Mutating a nanobody against a cyclic diguanosine monophosphate-binding protein

The target is a cyclic diguanosine monophosphate-binding protein from Rhodanobacteraceae.

Target sequence: MEASRPSGERRRFQRIALQGAVKLYARDGSWPADLIDLSLRGVLVSHPAGCDQPPGTRFRMDLRIFENLPVSMGVSLMRSDATQLAFAWDRIDLDSFARLKRLLELNVEQPELLHRELTELGR

Starting nanobody, numbered sequentially along the chain: QVQLQESGGGLVQPGGSLRLSCAASGSISGINIVGWYRQAPGKQREPVAISFVSGTTSYAEPVKGRFTISRDNAQNKVYLQMNSLKPEDTAVYYCWLLDLSDGYESWGQGTQVTVSS

This is the structural model for those sequences.
């Protein structure tokens, strides 16, 4: 549990587990995946069958949180194993970035409001 | 912890230009995302322009084509060139950095931009 060591003025963004559908696109194909967790540092998703791309590969990722909150971003594959792919942000439009940052802020500052915010964003 | 200090704000007429500067106390190269946010009176702070690790940039829709973010990694500075300014751009502008190595963000204290005739 590394989450609760505040040092005053600075905020450390933590990952949150959210459910969402993911579609990955690369030069040679596209693959569905499931969101595992999300942070301002990157995105962790399930490893889809047939996706054998090496680390460093750039993807476009379409993410839909609660089926209604769309996020589209460019990402780079940082790490893969048999069950998971870990991506870092490459490009994200500012509206998507603001929505993601707001969700992550609520997780740190006001976690009791996160549930309501996710419900309203999912509508 | 990187400290950020903005400068370059001021009063300008509509259609004018300003260049904001942000001096960082440490390196902004490597795995740092940098950008500019703004907060108008009575509104929430919103992103204006972000420069990602890859060098790609993203802009808020109201400023596309008018504002340009750039970096000087040798001098640890971030800039925002603001052209064709409108009264709607009046806000306090904040320099922002996210250090991807530890997940912490840093904010400057802000610089006021006022666009008025």
């Amino acid at each position: 549990m590394e989450a609760s060591r505040p040092s005053g003025e600075r905020r450390r963004f933590q990952r949150i587990a959210l459910q969402g559908a993911v579609k990955l696109y690369a030069r040679d194909g596209s693959w569905p995946a499931d969101l595992i967790d999300l942070s301002l540092r990157g995105v962790l998703v399930s490893h889809p069958a047939g996706c054998d791309q090496p680390p460093g590969t750039r993807f476009r990722m379409d993410l839909r949180i609660f089926e209604n909150l769309p996020v589209s971003m460019g990402v780079s594959l940082m790490r893969s194993d048999a069950t998971q792919l870990a991506f870092a942000w490459d490009r994200i439009d500012l509206d998507s970035f603001a929505r993601l940052k707001r969700l992550l802020e609520l997780n740190v500052e006001q976690p009791e409001l996160l549930h309501r915010e996710l419900t309203e964003l999912g509508r | 912890q990187v400290q950020l200090q903005e400068s370059g704000g001021g009063l300008v007429q509509p259609g004018g230009s300003l260049r904001l500067s942000c001096a960082a106390s440490g390196s902004i190269s490597g795995i740092n995302i940098v950008g500019w946010y703004r907060q108008a009176p009575g509104k929430q702070r919103e992103p204006v322009a972000i420069s990602f690790v890859s060098g790609t940039t993203s802009y808020a829709e109201p400023v596309k084509g008018r504002f340009t973010i750039s970096r000087d990694n040798a001098q640890n500075k971030v800039y925002l060139q603001m052209n064709s300014l409108k009264p709607e751009d009046t806000a306090v502008y904040y320099c922002w950095l996210l250090d991807l190595s530890d997940g912490y963000e840093s904010w400057g204290q802000g610089t006021q931009v006022t666009v008025s005739s």

Nothing here has been assayed: all structures and effects on binding are a model's predictions.

1. The first candidate changes the binder's Ser101 to Arg and Gly103 to Glu in CDR3. Neither old residue has contacts to describe, since the starting nanobody is not reliably docked. The pair is computed to be favorable and becomes the working design. Arg101 grazes target Arg41, while Glu103 brushes target Arg11, Arg12, Phe13 and Arg41. An acid plausibly suits this basic patch, but such light contacts settle little.

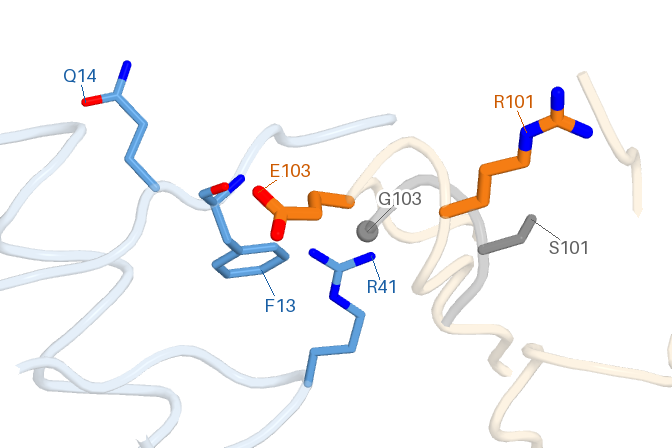
Gly103 to Glu and Ser101 to Arg near target Phe13 and Arg41, with old side chains gray, new ones orange and target residues blue. Each close-up shows one of several predicted models, with close polar atoms joined by dashes; the description keeps to bonds found in a majority of the models.

2. Next come Asp102 to Ala and Glu105 to Gly in CDR3. Asp102 only skims target Arg12. The binder's Glu105 forms salt bridges with target Arg11 and Lys101 and rests on Phe13, though it lies near the target's own Glu105. The result is a large predicted loss, and the candidate is dropped. No dependable pose remains, probably because two acids facing a basic surface are gone.

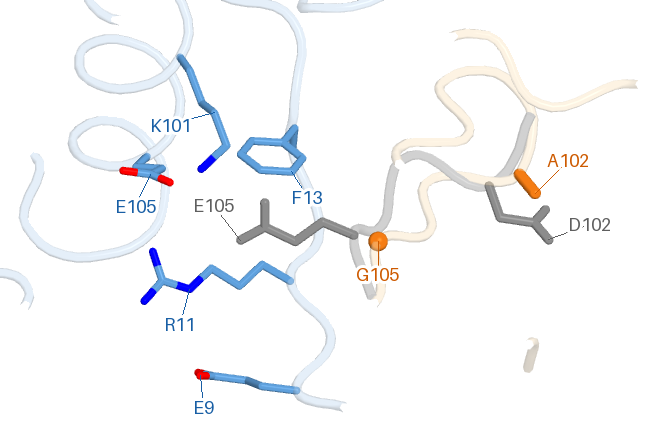
Glu105 to Gly and Asp102 to Ala, overlaid on the earlier pose by target Arg11, Phe13 and Lys101.

3. Tyr59 to Phe in CDR2 accompanies Leu100 to Asp in CDR3. Tyr59 grazes target Leu94, and Leu100 lies against target Arg41. Together they are predicted to be helpful and are kept. Phe59 stays peripheral, while Asp100 retains the packing and adds a backbone hydrogen bond to Arg41. Binder Phe52 loses contact with target Phe97. Negative charge beside the arginine may help, although no salt bridge appears.

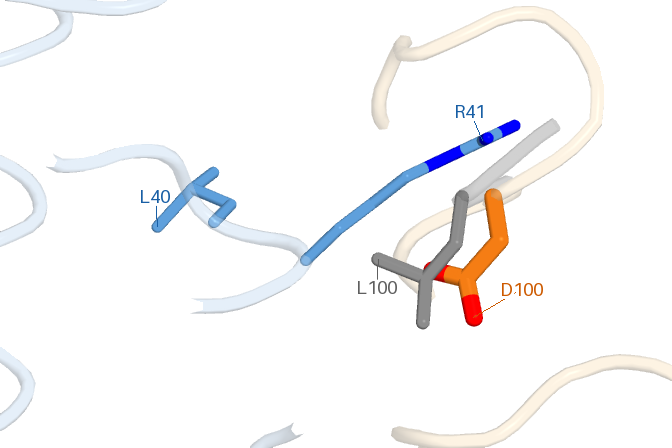
Leu100 to Asp beside target Leu40 and Arg41.

4. This candidate takes Ser54 to Val in CDR2 and Asp100 to Val. Ser54 hydrogen-bonds to target Asp90, and Asp100 contacts Arg41. The combination is predicted to be harmless but no better, so the working design stands. Val54 packs against Asp90, Val100 preserves both Arg41 contacts, and binder Phe52 trades target Asp90 for Phe97. Both mutations could be neutral, or their effects could cancel.

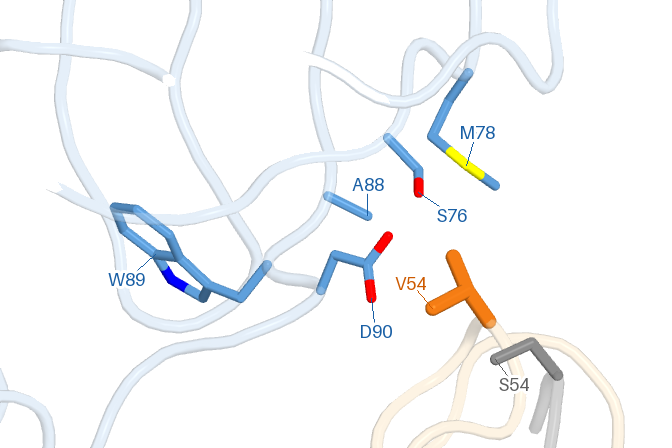
Ser54 to Val near target Ser76, Met78 and Asp90, with the old binder overlaid on the new pose.

5. In CDR3, Trp96 goes to Ile and Glu103 to Val. Trp96 leans on the target's helical Phe97 and Lys101, and Glu103 pairs backbone to backbone with target Phe13. The change is computed to be unfavorable and is discarded. Ile96 makes no lasting contact, and Val103 packs on Phe13 and Leu40 without the pairing. Binder Asp102 gains a salt bridge to target Arg12, but Ser54 and Asp100 lose their hydrogen bonds. The smaller side chain at 96 and the missing acid could each contribute.

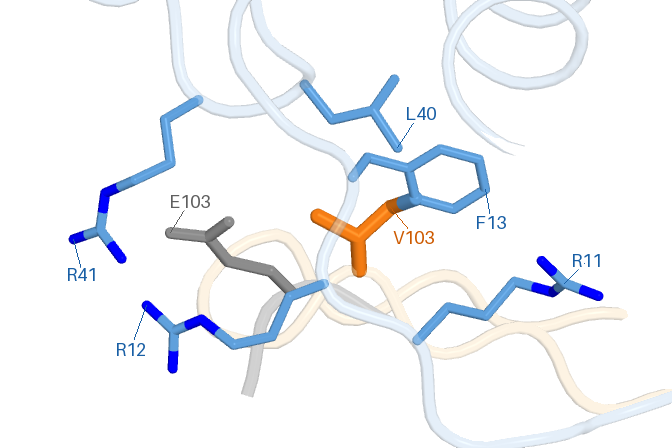
Glu103 to Val beside target Phe13, Leu40 and Arg41.

6. Ser58 to Asn is tried with Phe59 to Thr in CDR2. Ser58 hydrogen-bonds to the backbone of target Ile92 and touches Leu94, which Phe59 only brushes. There is no appreciable predicted change, and neither is adopted. Asn58 keeps the hydrogen bond without the packing, and Thr59 remains marginal, suggesting a tolerant edge of the interface.

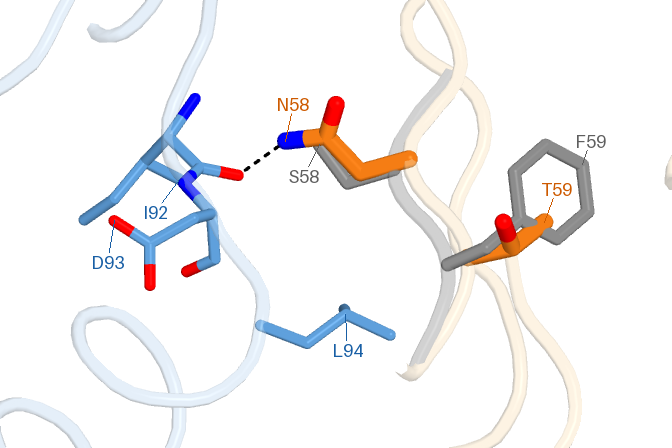
Ser58 to Asn and Phe59 to Thr near target Ile92 and Leu94.

7. Three mutations arrive together: Val53 to Phe in CDR2, and Tyr104 to Thr and Ser106 to Trp in CDR3. Val53 has no persistent partner, Tyr104 lies on target Arg10 and Arg11, and Ser106 skims target Glu9. A predicted gain makes this the working design. Phe53 reaches target Met78 and Ala88, while Thr104 and Trp106 both pack on Arg10. Binder Phe52 picks up target Leu94 and Phe97, and binder Thr56 hydrogen-bonds to Asp90. The new rings probably bury more surface, though their shares cannot be separated.

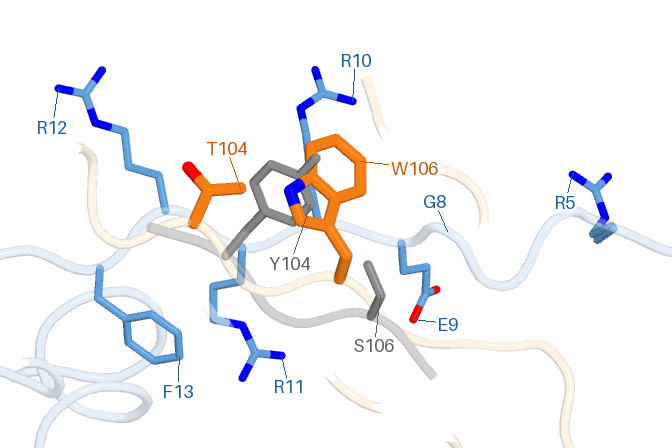
Tyr104 to Thr and Ser106 to Trp near target Glu9, Arg10 and Arg11.

8. Asp100 to Val is now tested alone, at a residue that packs against target Arg41. It is predicted to be very harmful and is rejected. Val100 still touches Arg41, but CDR2 shifts: Phe52 loses target Leu94, Phe53 loses Met78, and Thr56 bonds to Asp90's backbone instead. The local contacts do not explain the size of the loss. Charge may matter, with the cost in candidate 4 masked by Val54 or by a different background.

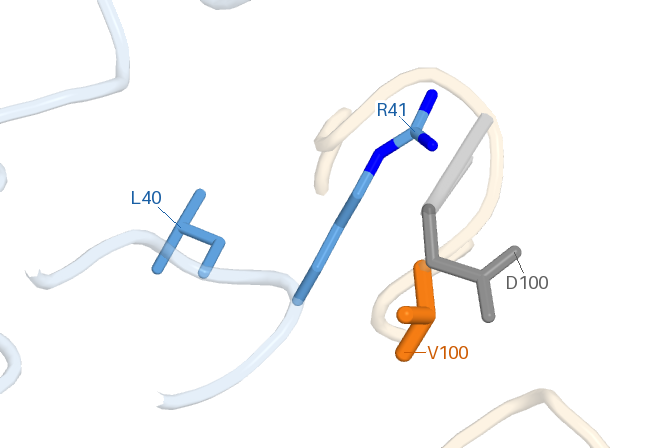
Asp100 to Val beside target Leu40 and Arg41.

9. This candidate combines Asp100 to Ser, Glu103 to Arg and Thr104 to Ile. Asp100 rests on target Arg41 and Thr104 on Arg10. Glu103 by now pairs with and packs on target Phe13, salt-bridges Arg15, and hydrogen-bonds to Ser39 and the Leu40 backbone. The set is computed to be strongly unfavorable and is abandoned. The binder no longer docks convincingly, plausibly because two acids are removed and a positive charge faces the arginines.

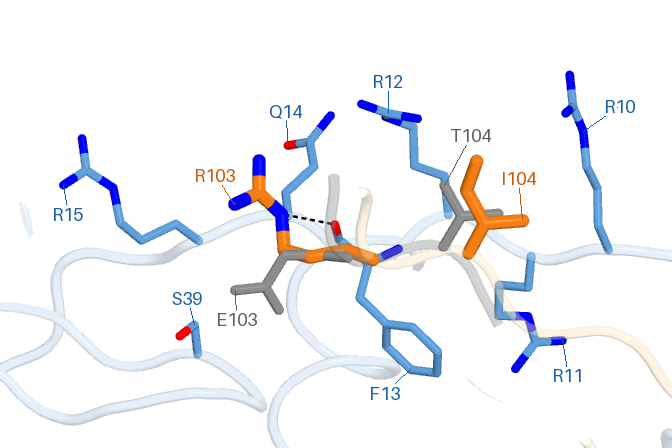
Glu103 to Arg and Thr104 to Ile near target Arg10, Phe13, Arg15 and Ser39.

10. Glu103 to Gly and Thr104 to Gly remove the side chains engaging target Arg15, Ser39 and Arg10. A predicted loss leaves the working design as it is. Gly103 keeps only the backbone pairing with Phe13, and Gly104 grazes Arg10 through Arg12. Binder Asp102 bridges to Arg10, but Phe53 loses target Ala88 and Trp96 loses Lys101. Backbone pairing alone seems insufficient, and two glycines may loosen the loop.

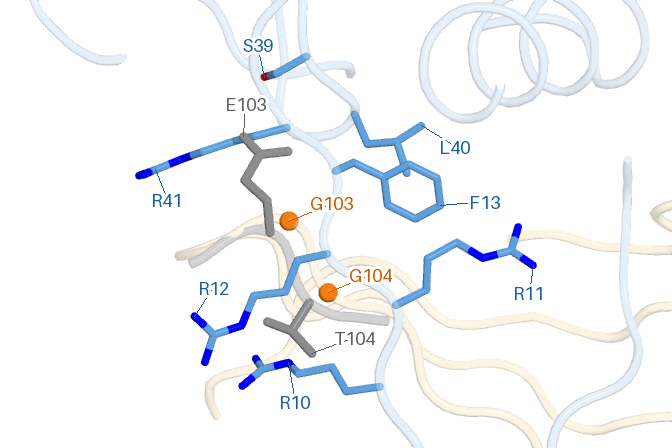
Glu103 to Gly and Thr104 to Gly near target Arg10, Phe13 and Ser39.

11. CDR2 receives Ile50 to Asp, Ser54 to Glu and Phe59 to Ile. Ile50 sits on target Leu94 and Phe97, Ser54 hydrogen-bonds to Asp90, and Phe59 skims Leu94. These are predicted to be severely harmful and are not retained. No reliable pose emerges. One acid would face a hydrophobic patch and the other Asp90, and either could be costly.

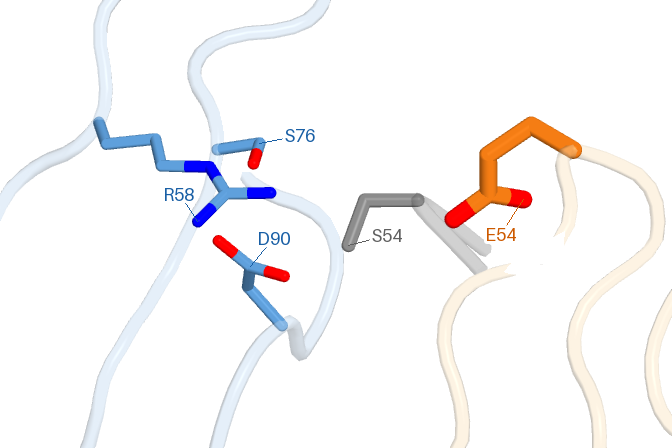
Ser54 to Glu, overlaid on the earlier pose near target Arg58, Ser76 and Asp90.

12. Ser54 to Val returns, with Thr56 to Gly. Both old residues hydrogen-bond to target Asp90, and Thr56 also packs on Asp90 and Arg91. The pair is computed to be favorable and is carried forward. Val54 lies on target Ser76 and Asp90, and Gly56 bonds to Asp90 through its backbone. Binder Leu98 gains target Phe13, while Phe52 loses Leu94. Glycine may let the turn settle against the target's strands, making the hydroxyls dispensable.

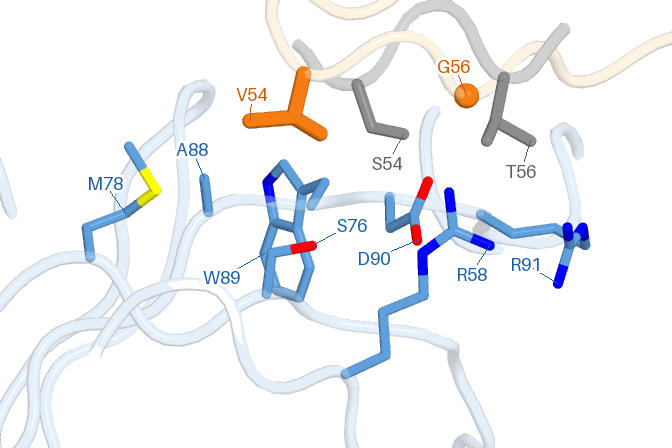
Ser54 to Val and Thr56 to Gly near target Ser76, Asp90 and Arg91.

13. In CDR1, Ile33 to Thr replaces a residue that packs against target Arg41. This is predicted to be helpful and joins the working design. Thr33 has no steady contact, but binder Phe53 now meets Arg41, while Leu98 loses target Phe13 and Gln109 loses target Ser7. The benefit looks indirect, perhaps from making room for Phe53 against the arginine.

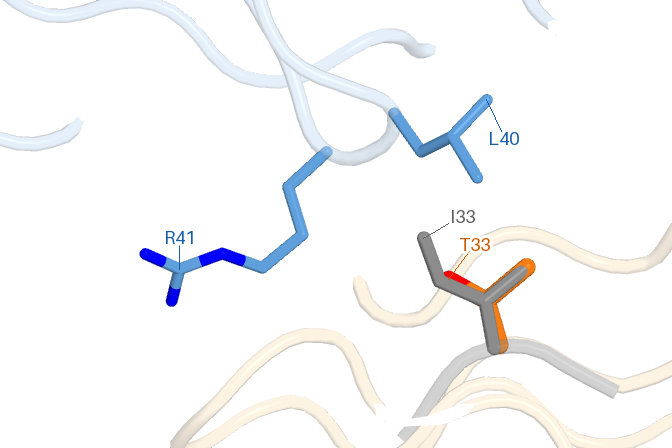
Ile33 to Thr near target Leu40 and Arg41.

14. Val54 to Gln is paired with Trp106 to Gln. Val54 currently touches target Met78 and Asp90, and Trp106 covers Arg10. The predicted loss is large, and the candidate is set aside. Gln54 touches only target Ser76, and Gln106 hydrogen-bonds to Arg10. Binder Phe53 and Glu103 stop packing on Arg41, and Glu103 loses its bond to Leu40. The amides apparently cannot replace the lost nonpolar packing.

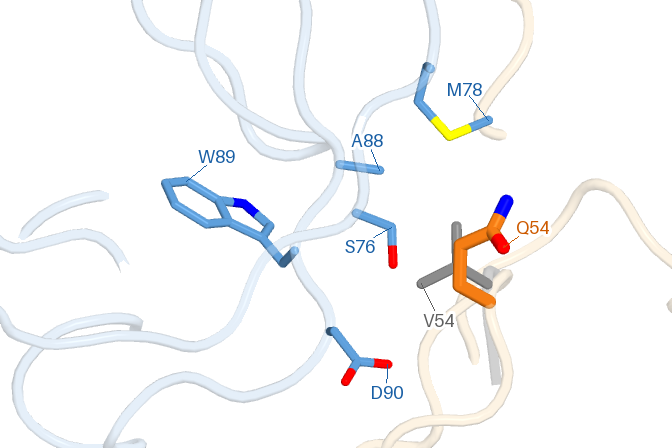
Val54 to Gln near target Ser76, Met78 and Asp90.

15. Here Glu103 goes to Asp and the binder's Glu105 to Gly. Glu103 salt-bridges target Arg15 and Arg41 alongside its hydrogen bonds. Glu105 bridges target Arg11 and Lys101, pairs with the Arg11 backbone and rests on Phe13. The change is computed to be highly unfavorable and is dropped. Docking becomes uncertain, as in candidate 2, casting suspicion on the shared Gly105, though Asp103 may also be too short.

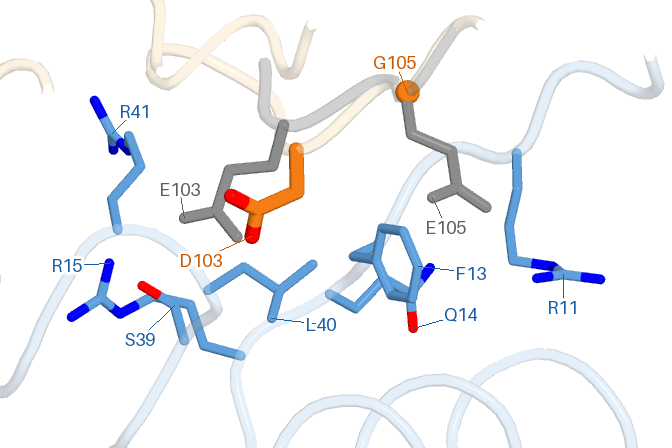
Glu103 to Asp and Glu105 to Gly, overlaid on the earlier pose by target Arg11, Arg15 and Arg41.

16. Ile50 to Thr comes with Leu98 to Ala. Ile50 contacts target Leu94 and Phe97, and Leu98, in CDR3, contacts target Leu40. With a steep predicted loss, the pair is not kept. There is no trustworthy pose, probably because two hydrophobic contacts shrink at once.

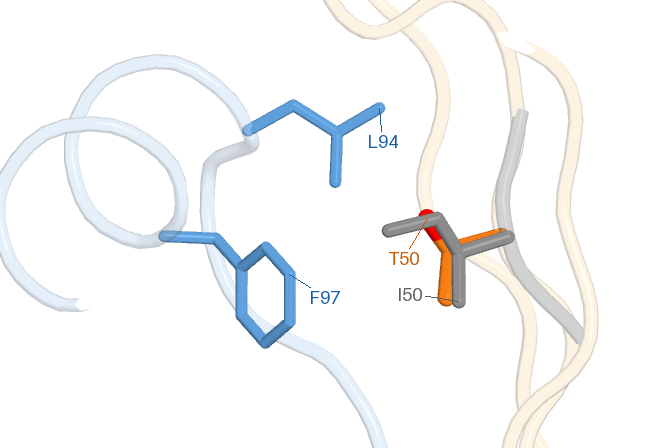
Ile50 to Thr, overlaid on the earlier pose by target Leu94 and Phe97.

The best design is candidate 13, which carries the mutations of candidates 1, 3, 7, 12 and 13. It has a confidently modelled interface and is predicted to be far better than the start.

Final sequence: QVQLQESGGGLVQPGGSLRLSCAASGSISGINTVGWYRQAPGKQREPVAISFFVGGTSFAEPVKGRFTISRDNAQNKVYLQMNSLKPEDTAVYYCWLLDDRDETEWWGQGTQVTVSS

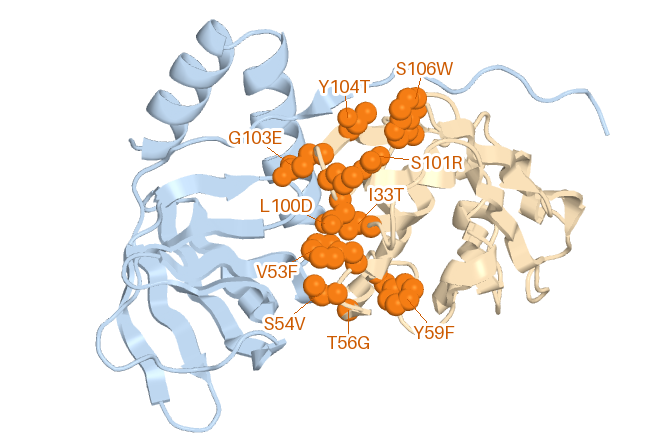
The final complex, with the target pale blue, the binder pale orange and side chains that differ from the start as orange spheres.

Against this target, the predictions favor an acidic CDR3. Binder Glu103 and Glu105 pair their backbones with the target strand at Phe13 and Arg11, and their carboxylates reach Arg15, Arg41, Arg11 and Lys101. Beside target Arg41, Asp is preferred to Val at binder position 100, and Thr to Ile at 33.

They also favor substantial nonpolar side chains on the binder: Ile50, Phe52 and Trp96 against the helix bearing target Leu94, Phe97 and Lys101, Leu98 on Leu40, Phe53 on Met78, Ala88 and Arg41, and Trp106 on Arg10. Compact Val54 and Gly56 suit the surface around target Asp90, while binder positions 58 and 59 appear tolerant.

The changes to avoid, mostly inferred from combined mutations, are removing or reversing the charge at binder 100, 103 or 105, placing acids or long polar side chains at 50 or 54, and trimming the hydrophobic contacts.